The target is the sulfhydryl light chain, a eukaryotic protein.

Target sequence: MANVSLDEETIKEYREAFDMFDKNRDGVICARELGTVMRALGKSPTEKDVADMIKQADNNSSGTIDFDEFVKMMAQYPSKMNIEAEMLDTFKVFDKDGNGLISASELRHVMTNLGEKLTDEEVEDMIKAADINGDGMVDYHEFLRMFCNTGS

Starting binder sequence: SRPRIRRLLREAETVFRLMIEDEDADEEIKEQFLRLILKLRRLERKGKDDEESRREKAMIIFQIVRFIKEFREFLKRRSQ

Backbone model:
């Protein structure tokens, strides 16, 4: 039998995600949330896979799954590890028009008000680099390229 | 420690719990928001403070703030 070990950091992340849905803190989550949790953790279950997991949980647990069962299910699915693609997907959710742009003023406001370690110069450098046309809109593909290419 | 980041995470978790209870909330939005929360928590646990880590945190913080803003405005429209 193959011995697949999960490292401590992975188990902590699984616990954090599980606990976000364990609203009564009773140690279980609704199986209907499995797809959301798994995809947020980088897994790619098919719709049939999720439906089968829900059916299995309905048969055995009144539609719920505990943490040990959750970890076993996670071990059955390969991780999809592409950080740039994950962040791009996030930006696409907010880009309802599909034009690839976000407001430079909103980006500046957020970075200035919430950036604990970013200087005003760093914020302006990032915005200026991403707002290549100077029209007040930031191409988030270029913004992600700037972040994903640093340090590599 | 980062008091502003910890406060942001606490707010994000509160908003996320409201979002998962909302029948009208978009499932793709729930997935992306949770991913961002988990990534920021992971970065805070590791405690790296080099330029690369600061830039990654800034992008994630920006996206989290945007999710919070959008969902709070969604809730305001429903209460009107």
């Amino acid at each position: 039998m193959a011995n697949v070990s999960l490292d401590e950091e992975t188990i902590k992340e699984y616990r954090e995600a599980f606990d976000m849905f364990d609203k009564n803190r009773d140690g279980v989550i609704c199986a209907r949330e499995l797809g959301t949790v798994m995809r947020a953790l980088g897994k790619s279950p098919t719709e049939k896979d999720v439906a089968d997991m829900i059916k299995q949980a309905d048969n055995n647990s009144s539609g719920t799954i505990d943490f040990d069962e959750f970890v076993k299910m996670m071990a059955q699915y390969p991780s999809k590890m592409n950080i740039e693609a994950e962040m791009l997907d996030t930006f696409k959710v907010f880009d309802k028009d599909g034009n690839g742009l976000i407001s430079a003023s909103e980006l500046r406001h957020v970075m200035t008000n919430l950036g604990e370690k970013l200087t005003d110069e760093e914020v302006e450098d990032m915005i200026k680099a991403a707002d290549i046309n100077g029209d007040g809109m930031v191409d988030y593909h270029e913004f992600l390229r700037m972040f994903c290419n640093t340090g590599s | 420690s980062r008091p502003r980041i910890r406060r942001l995470l606490r707010e994000a978790e509160t908003v996320f719990r409201l979002m998962i209870e909302d029948e009208d909330a978009d499932e793709e939005i729930k997935e992306q928001f949770l991913r961002l929360i988990l990534k920021l928590r992971r970065l805070e646990r590791k405690g790296k403070d080099d330029e690369e880590s600061r830039r990654e945190k800034a992008m994630i913080i920006f996206q989290i703030v945007r999710f919070i803003k959008e969902f709070r405005e969604f809730l305001k429209r429903r209460s009107q």

All structures and binding effects described here are computed, and none has been measured.

## Design 1: E31D/E52D

With E31D/E52D on the binder, predicted binding is down against the starting sequence, which remains the running best. Both swaps keep a negative charge but shorten its reach, one in helix 2 and one in helix 3. Neither binder has a reliable placement on the target, so contacts cannot explain the decline.

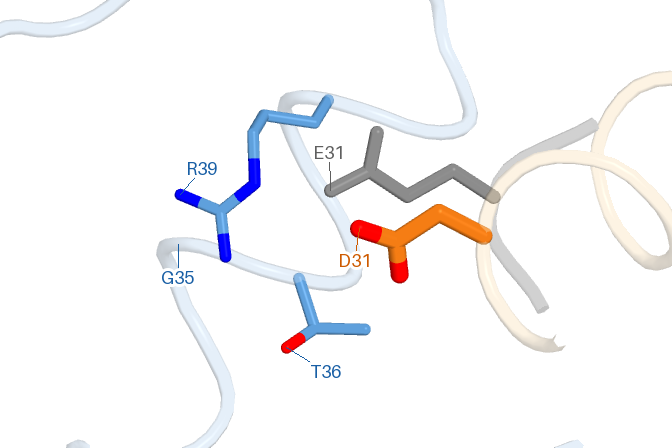
E31D is shown near the target's Gly35, Thr36 and Arg39, with the old side chain gray, the new one orange and target residues blue. Here and below, any dashes link polar atoms that lie close in one sampled model; only those that persist from model to model count as bonds in the text.

## Design 2: R4H/F16Y/D49W/R66L

When R4H/F16Y/D49W/R66L is introduced into the running best, predicted binding declines. The swaps remove charges from helix 1, a loop and helix 3, and add a hydroxyl to the ring at position 16. The placement stays uncertain and offers no explanation, and the set is dropped.

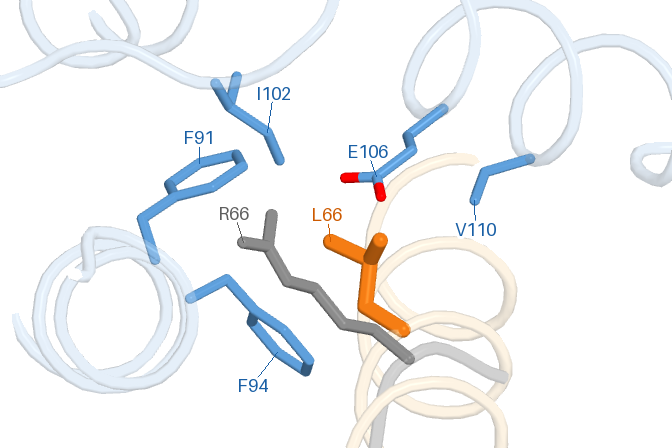
R66L is shown with the target's Phe91, Phe94, Ile102, Glu106 and Val110.

## Design 3: M59L/F62Y/F67H

M59L/F62Y/F67H appears to improve predicted binding, and becomes the running best. The binder now takes a recognizable position on the target, yet none of the new residues, all in helix 3, keeps a consistent contact with it. They may act through the binder's own packing, but the contacts leave the gain unexplained.

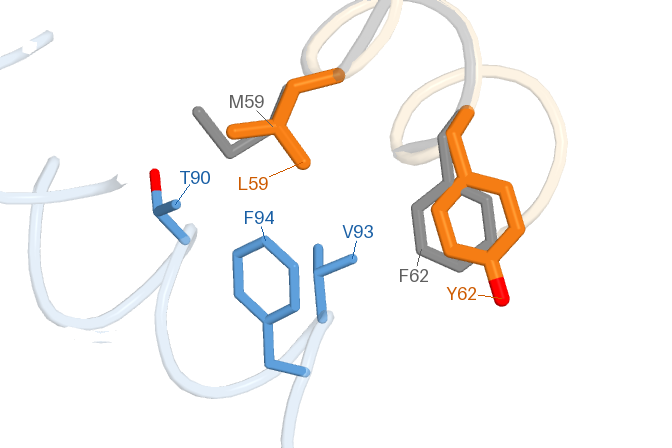
F62Y and M59L are shown with the target's Thr90, Val93 and Phe94, the old binder overlaid on the new pose.

## Design 4: E31H/Q32S/R55L/R66W

By the model's reckoning, E31H/Q32S/R55L/R66W is a far weaker binder than the running best and is discarded. In helix 2, Glu31 lies against the target's Thr36 and forms a salt bridge with its Arg39, while Gln32 only grazes its Asp89. The binder's Arg55 and Arg66 have no lasting contacts.

The variant has no dependable pose. Since histidine cannot supply a negative charge, the lost salt bridge is a plausible cause, though no swap is isolated.

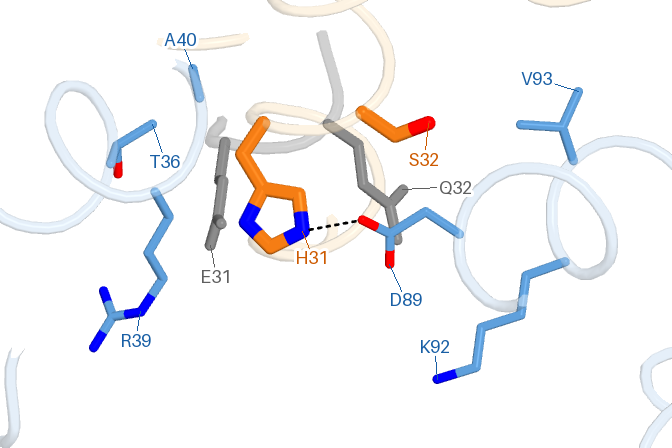
E31H and Q32S are shown with the target's Thr36, Arg39, Ala40, Asp89, Lys92 and Val93.

## Design 5: E13F/R17T

When E13F/R17T is modeled, the complex is greatly destabilized, and the running best stands. In helix 1, Glu13 rests on the target's Met20, and Arg17 hydrogen-bonds to the backbone of the target's Asp19, despite the like charge of its Arg25 nearby. The variant cannot be placed reliably. Threonine is probably too short for that bond and phenylalanine may crowd the surface, so either could be responsible.

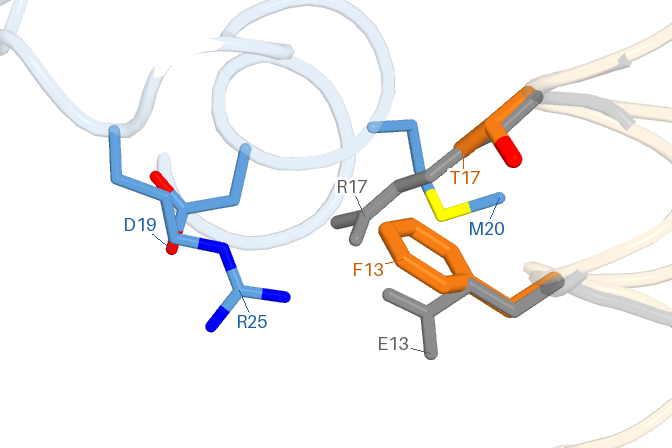
R17T and E13F are overlaid on the earlier pose, with the target's Asp19, Met20 and Arg25.

## Design 6: L34A/K46R

L34A/K46R on the binder brings predicted binding up, giving a new running best. In helix 2, Leu34 touches the target's Met20, Phe21 and Ala40, whereas Ala34 keeps only Phe21. Arg46 brushes the target's Glu9 and Asn113, where lysine made no regular contact.

The binder also shifts. Its Leu38 moves from the target's Leu41 to Met20, and its Arg17 gains a hydrogen bond to the target's Asp22 backbone, while its Glu13 and Glu27 lose contacts. The smaller alanine may let the helix seat better, although Arg46 could contribute.

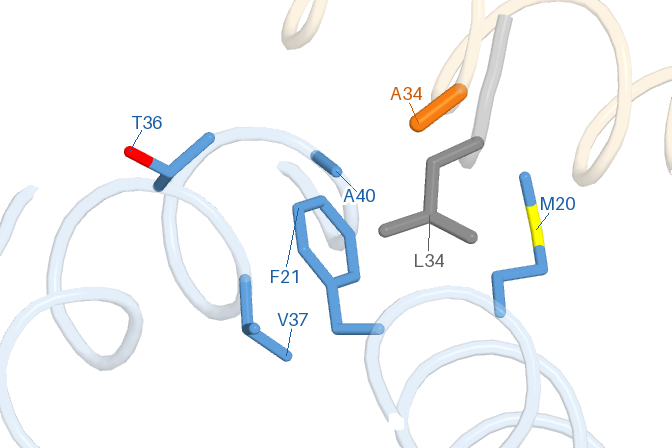
L34A is shown with the target's Met20, Phe21, Thr36, Val37 and Ala40.

## Design 7: I60V

When I60V is introduced, predicted binding holds steady, and the running best keeps Ile60. This helix 3 residue only skims the target's Val93, and valine sits against it more fully. Both side chains are branched and nonpolar, and apparently serve equally well.

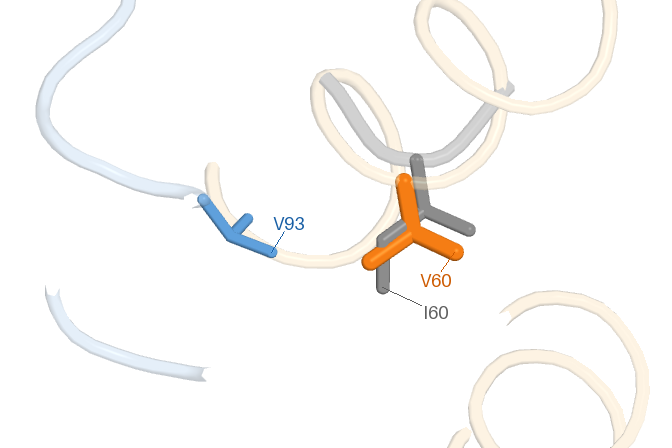
I60V is shown beside the target's Val93.

## Design 8: R35Q

R35Q appears to impair predicted binding severely and is not kept. From helix 2, Arg35 hydrogen-bonds to the backbone of the target's Arg39, lies against its Ala40 and forms a salt bridge with its Asp89. With glutamine, no clear pose remains. A shorter, neutral side chain probably cannot tie these separate stretches of the target together.

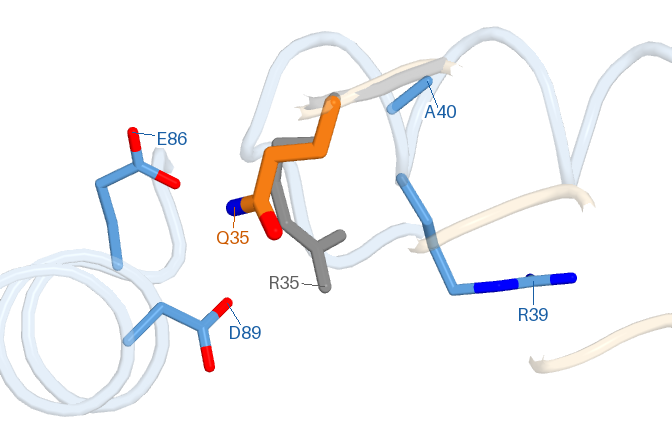
R35Q is overlaid on the earlier pose, with the target's Arg39, Ala40, Glu86 and Asp89.

## Design 9: R41H

By the model's reckoning, the R41H variant is a stronger binder than the running best, and replaces it. Arg41, in helix 2, leans on the target's Glu16 without forming a salt bridge. Histidine keeps the contact and adds a hydrogen bond, suggesting that its compact ring is better placed to meet the carboxylate. The gain comes despite the binder's Arg17 losing its bond to the target's Asp22 backbone.

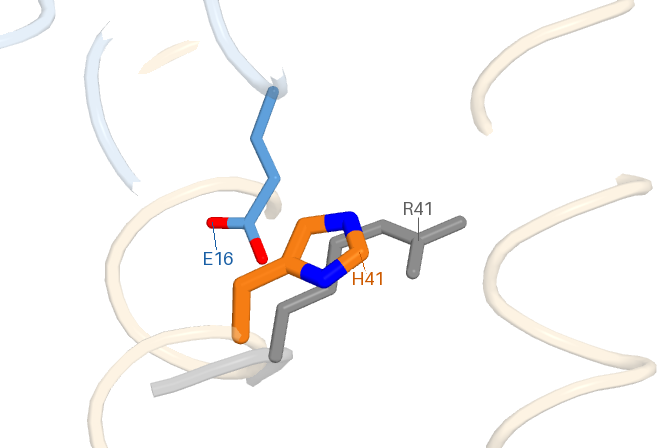
R41H is shown beside the target's Glu16.

## Design 10: R42N

When R42N is modeled, the complex is strongly destabilized, so Arg42 stays. This helix 2 arginine forms salt bridges with the target's Glu13 and Glu86. Asparagine has neither the charge nor the length to replace them, which likely explains why the binder loses its defined position.

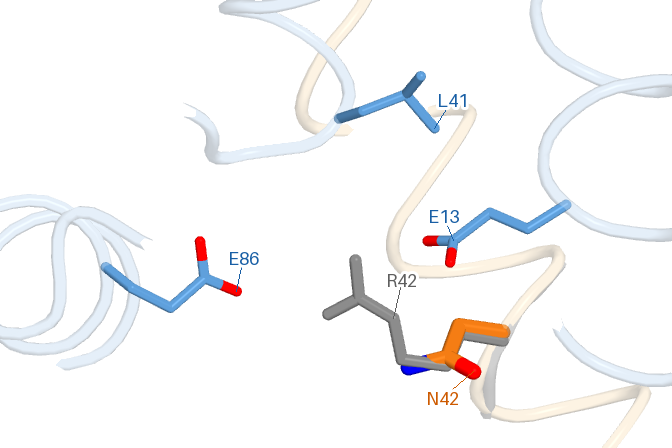
R42N is overlaid on the earlier pose, with the target's Glu13, Leu41 and Glu86.

## Design 11: A34D

A34D on the binder sends predicted binding far down against the running best, and is rejected. Ala34 nestles against the target's Phe21, while the aspartate variant finds no settled pose. Both leucine and alanine allowed one, so the likely problem is pressing a charge against a nonpolar surface, which costs it its surrounding water.

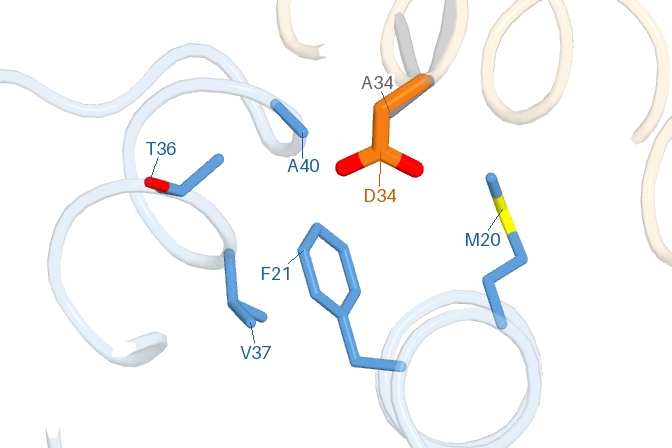
A34D is overlaid on the earlier pose, with the target's Met20, Phe21, Thr36, Val37 and Ala40.

## Design 12: R4E/Q32S/E51L/Q63F

When R4E/Q32S/E51L/Q63F is introduced, predicted binding improves, and this design becomes the running best. In helix 3, Gln63 only grazes the target's Val93, but Phe63 lies among its Met87, Thr90, Phe91 and Phe94. Leu51 gains contact with the target's Glu122, Ser32 lightly touches its Thr90 and Val93, and position 4 stays clear.

The pose moves, bringing the binder's Arg54 into a salt bridge with the target's Glu122 and its Arg55 against the target's Met126. The binder's Arg35 and Leu59 let go of the target's Asp89 and Phe94, respectively. Burying a ring in a nonpolar patch is an attractive explanation, but the swaps share the credit.

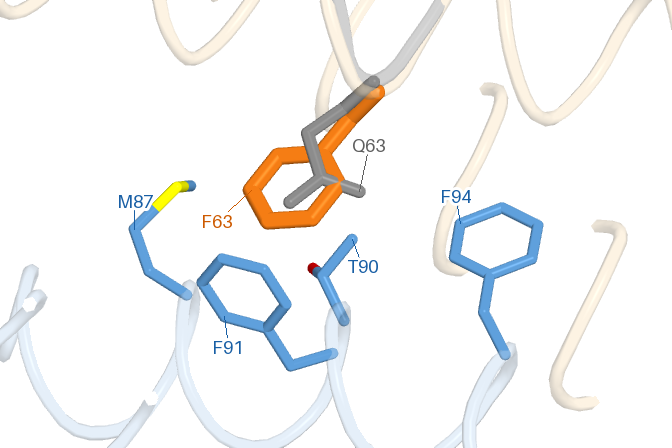
Q63F is shown with the target's Met87, Thr90, Phe91 and Phe94, the old binder overlaid on the new pose.

## Design 13: R35I/K39P/R45M/E70Q

R35I/K39P/R45M/E70Q appears to impair predicted binding greatly, and is set aside. Arg35 bonds to the backbone of the target's Arg39, Lys39 pairs with its Glu86, Arg45 pairs with its Glu9 and Glu16, and Glu70 rests on its Phe94. No trustworthy pose survives the swaps. Stripping positive charge from helix 2 probably hurts against this acidic surface, and proline may also distort the helix.

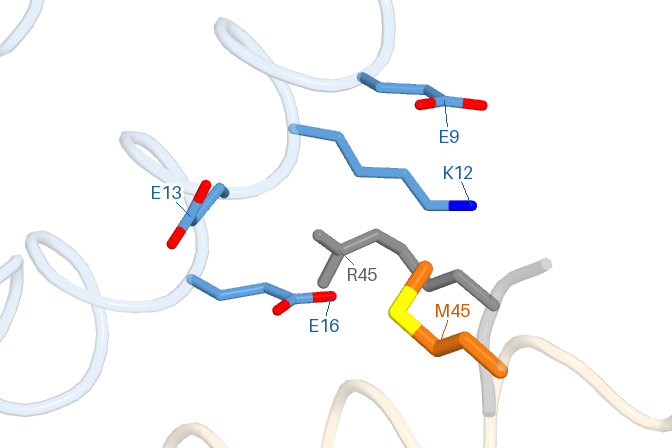
R45M is shown with the target's Glu9, Lys12, Glu13 and Glu16.

## Design 14: I20D

By the model's reckoning, I20D is a weaker binder than the running best and is not retained. Ile20, in helix 1, covers the target's Phe21 and Lys23. Aspartate gains a salt bridge with that lysine but leaves the phenylalanine and sits near the target's negative Glu33. The binder's Glu28 also parts from the target's Val93. The new ion pair evidently fails to repay the lost packing and added repulsion.

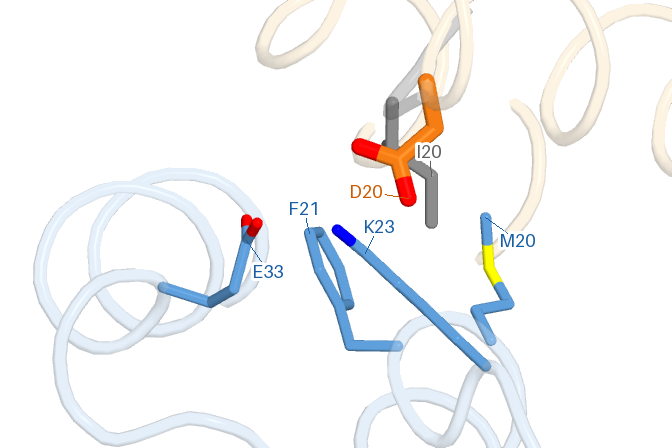
I20D is shown with the target's Met20, Phe21, Lys23 and Glu33.

## Design 15: I29A/L38F/R54Q/Y62R

When I29A/L38F/R54Q/Y62R is modeled, the complex is heavily destabilized, and the running best is unchanged. Ala29 loses a faint contact with the target's Val93. Phe38 keeps leucine's contacts with the target's Glu16, Ala17 and Ala40 but loses Met20 and Leu41. Gln54 gives up the salt bridge to the target's Glu122. Tyr62 lies against the target's Glu106, Leu107 and Val110, whereas Arg62 ends up near its like-charged Lys96.

The binder shifts, and its Arg35 and Arg42 regain salt bridges while other contacts break. The combined losses probably outweigh these gains.

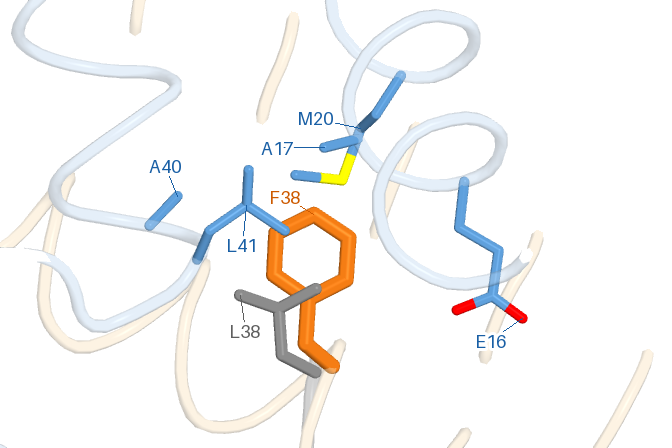
L38F is shown with the target's Glu16, Ala17, Met20, Ala40 and Leu41, the old binder overlaid on the new pose.

## Design 16: E56M

With E56M on the binder, predicted binding is up, and the swap joins the running best. Glu56, in helix 3, scarcely reaches the target's Ile83 and Phe147, while methionine settles against Phe147. A flexible nonpolar chain likely suits that ring better than a carboxylate does.

The binder's Leu59 moves from the target's Phe147 to its Tyr140, which the binder's Phe63 now meets too. The binder's Arg2 gains a salt bridge with the target's Glu116, while its Glu28 and Ala58 lose contacts.

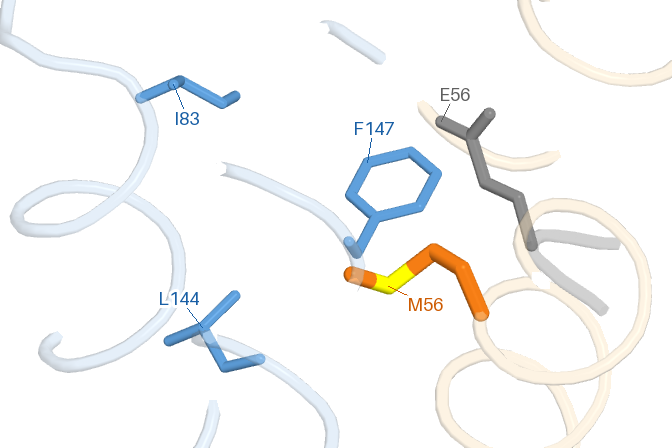
E56M is shown with the target's Ile83, Leu144 and Phe147.

## Design 17: Y62M

When Y62M is introduced into the running best, predicted binding declines, so Tyr62 stays. The tyrosine spans the target's Ile102, Glu106, Leu107 and Val110 and hydrogen-bonds to Glu106. Methionine keeps only Leu107 and Val110, and the binder's Leu59 and Phe63 lose the target's Tyr140. Although the binder's Arg66 now pairs with that glutamate, the site seems to prefer a broad ring with a polar tip.

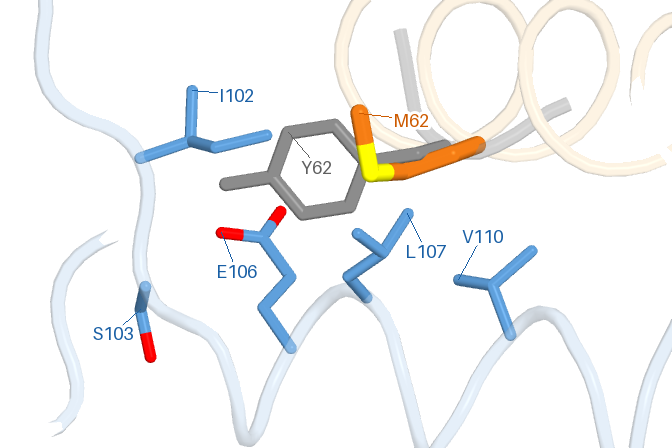
Y62M is shown with the target's Ile102, Ser103, Glu106, Leu107 and Val110.

## What the predictions favor

The overall best is design 16, which carries R4E/Q32S/L34A/R41H/K46R/E51L/E56M/M59L/F62Y/Q63F/F67H. It has a confidently modeled interface and is predicted to bind far better than the start.

Final binder sequence: SRPEIRRLLREAETVFRLMIEDEDADEEIKESFARLILKLHRLERRGKDDLESRRMKALIIYFIVRHIKEFREFLKRRSQ

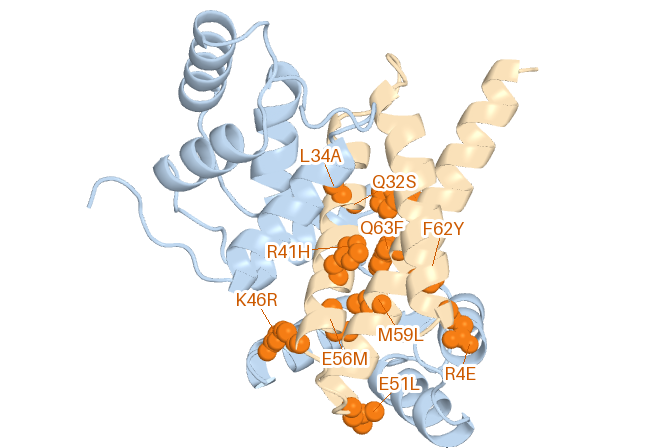
The final complex is shown with the target pale blue, the binder pale orange and side chains that differ from the start as orange spheres.

Along binder helix 2, the predictions favor long positive side chains at 35, 39 and 45, facing the target's Glu86, Glu9 and Glu16, with Glu31 opposite its Arg39 and histidine at 41. Arg42 also mattered when swapped, although it makes no steady contact in the final model. Ala34 and Leu38, joined by Phe16 and Ile20 from helix 1, cover the nonpolar patch around the target's Met20 and Phe21.

Along helix 3, they favor nonpolar Met56, Leu59 and Phe63 against the target's Phe91, Phe94, Tyr140 and Phe147, with Tyr62 supplying both packing and a hydrogen bond to the target's Glu106.

They disfavor short neutral replacements for Arg35 or Arg42, aspartate at 34 or 20 beside the target's Phe21, and removal of the ring at 62.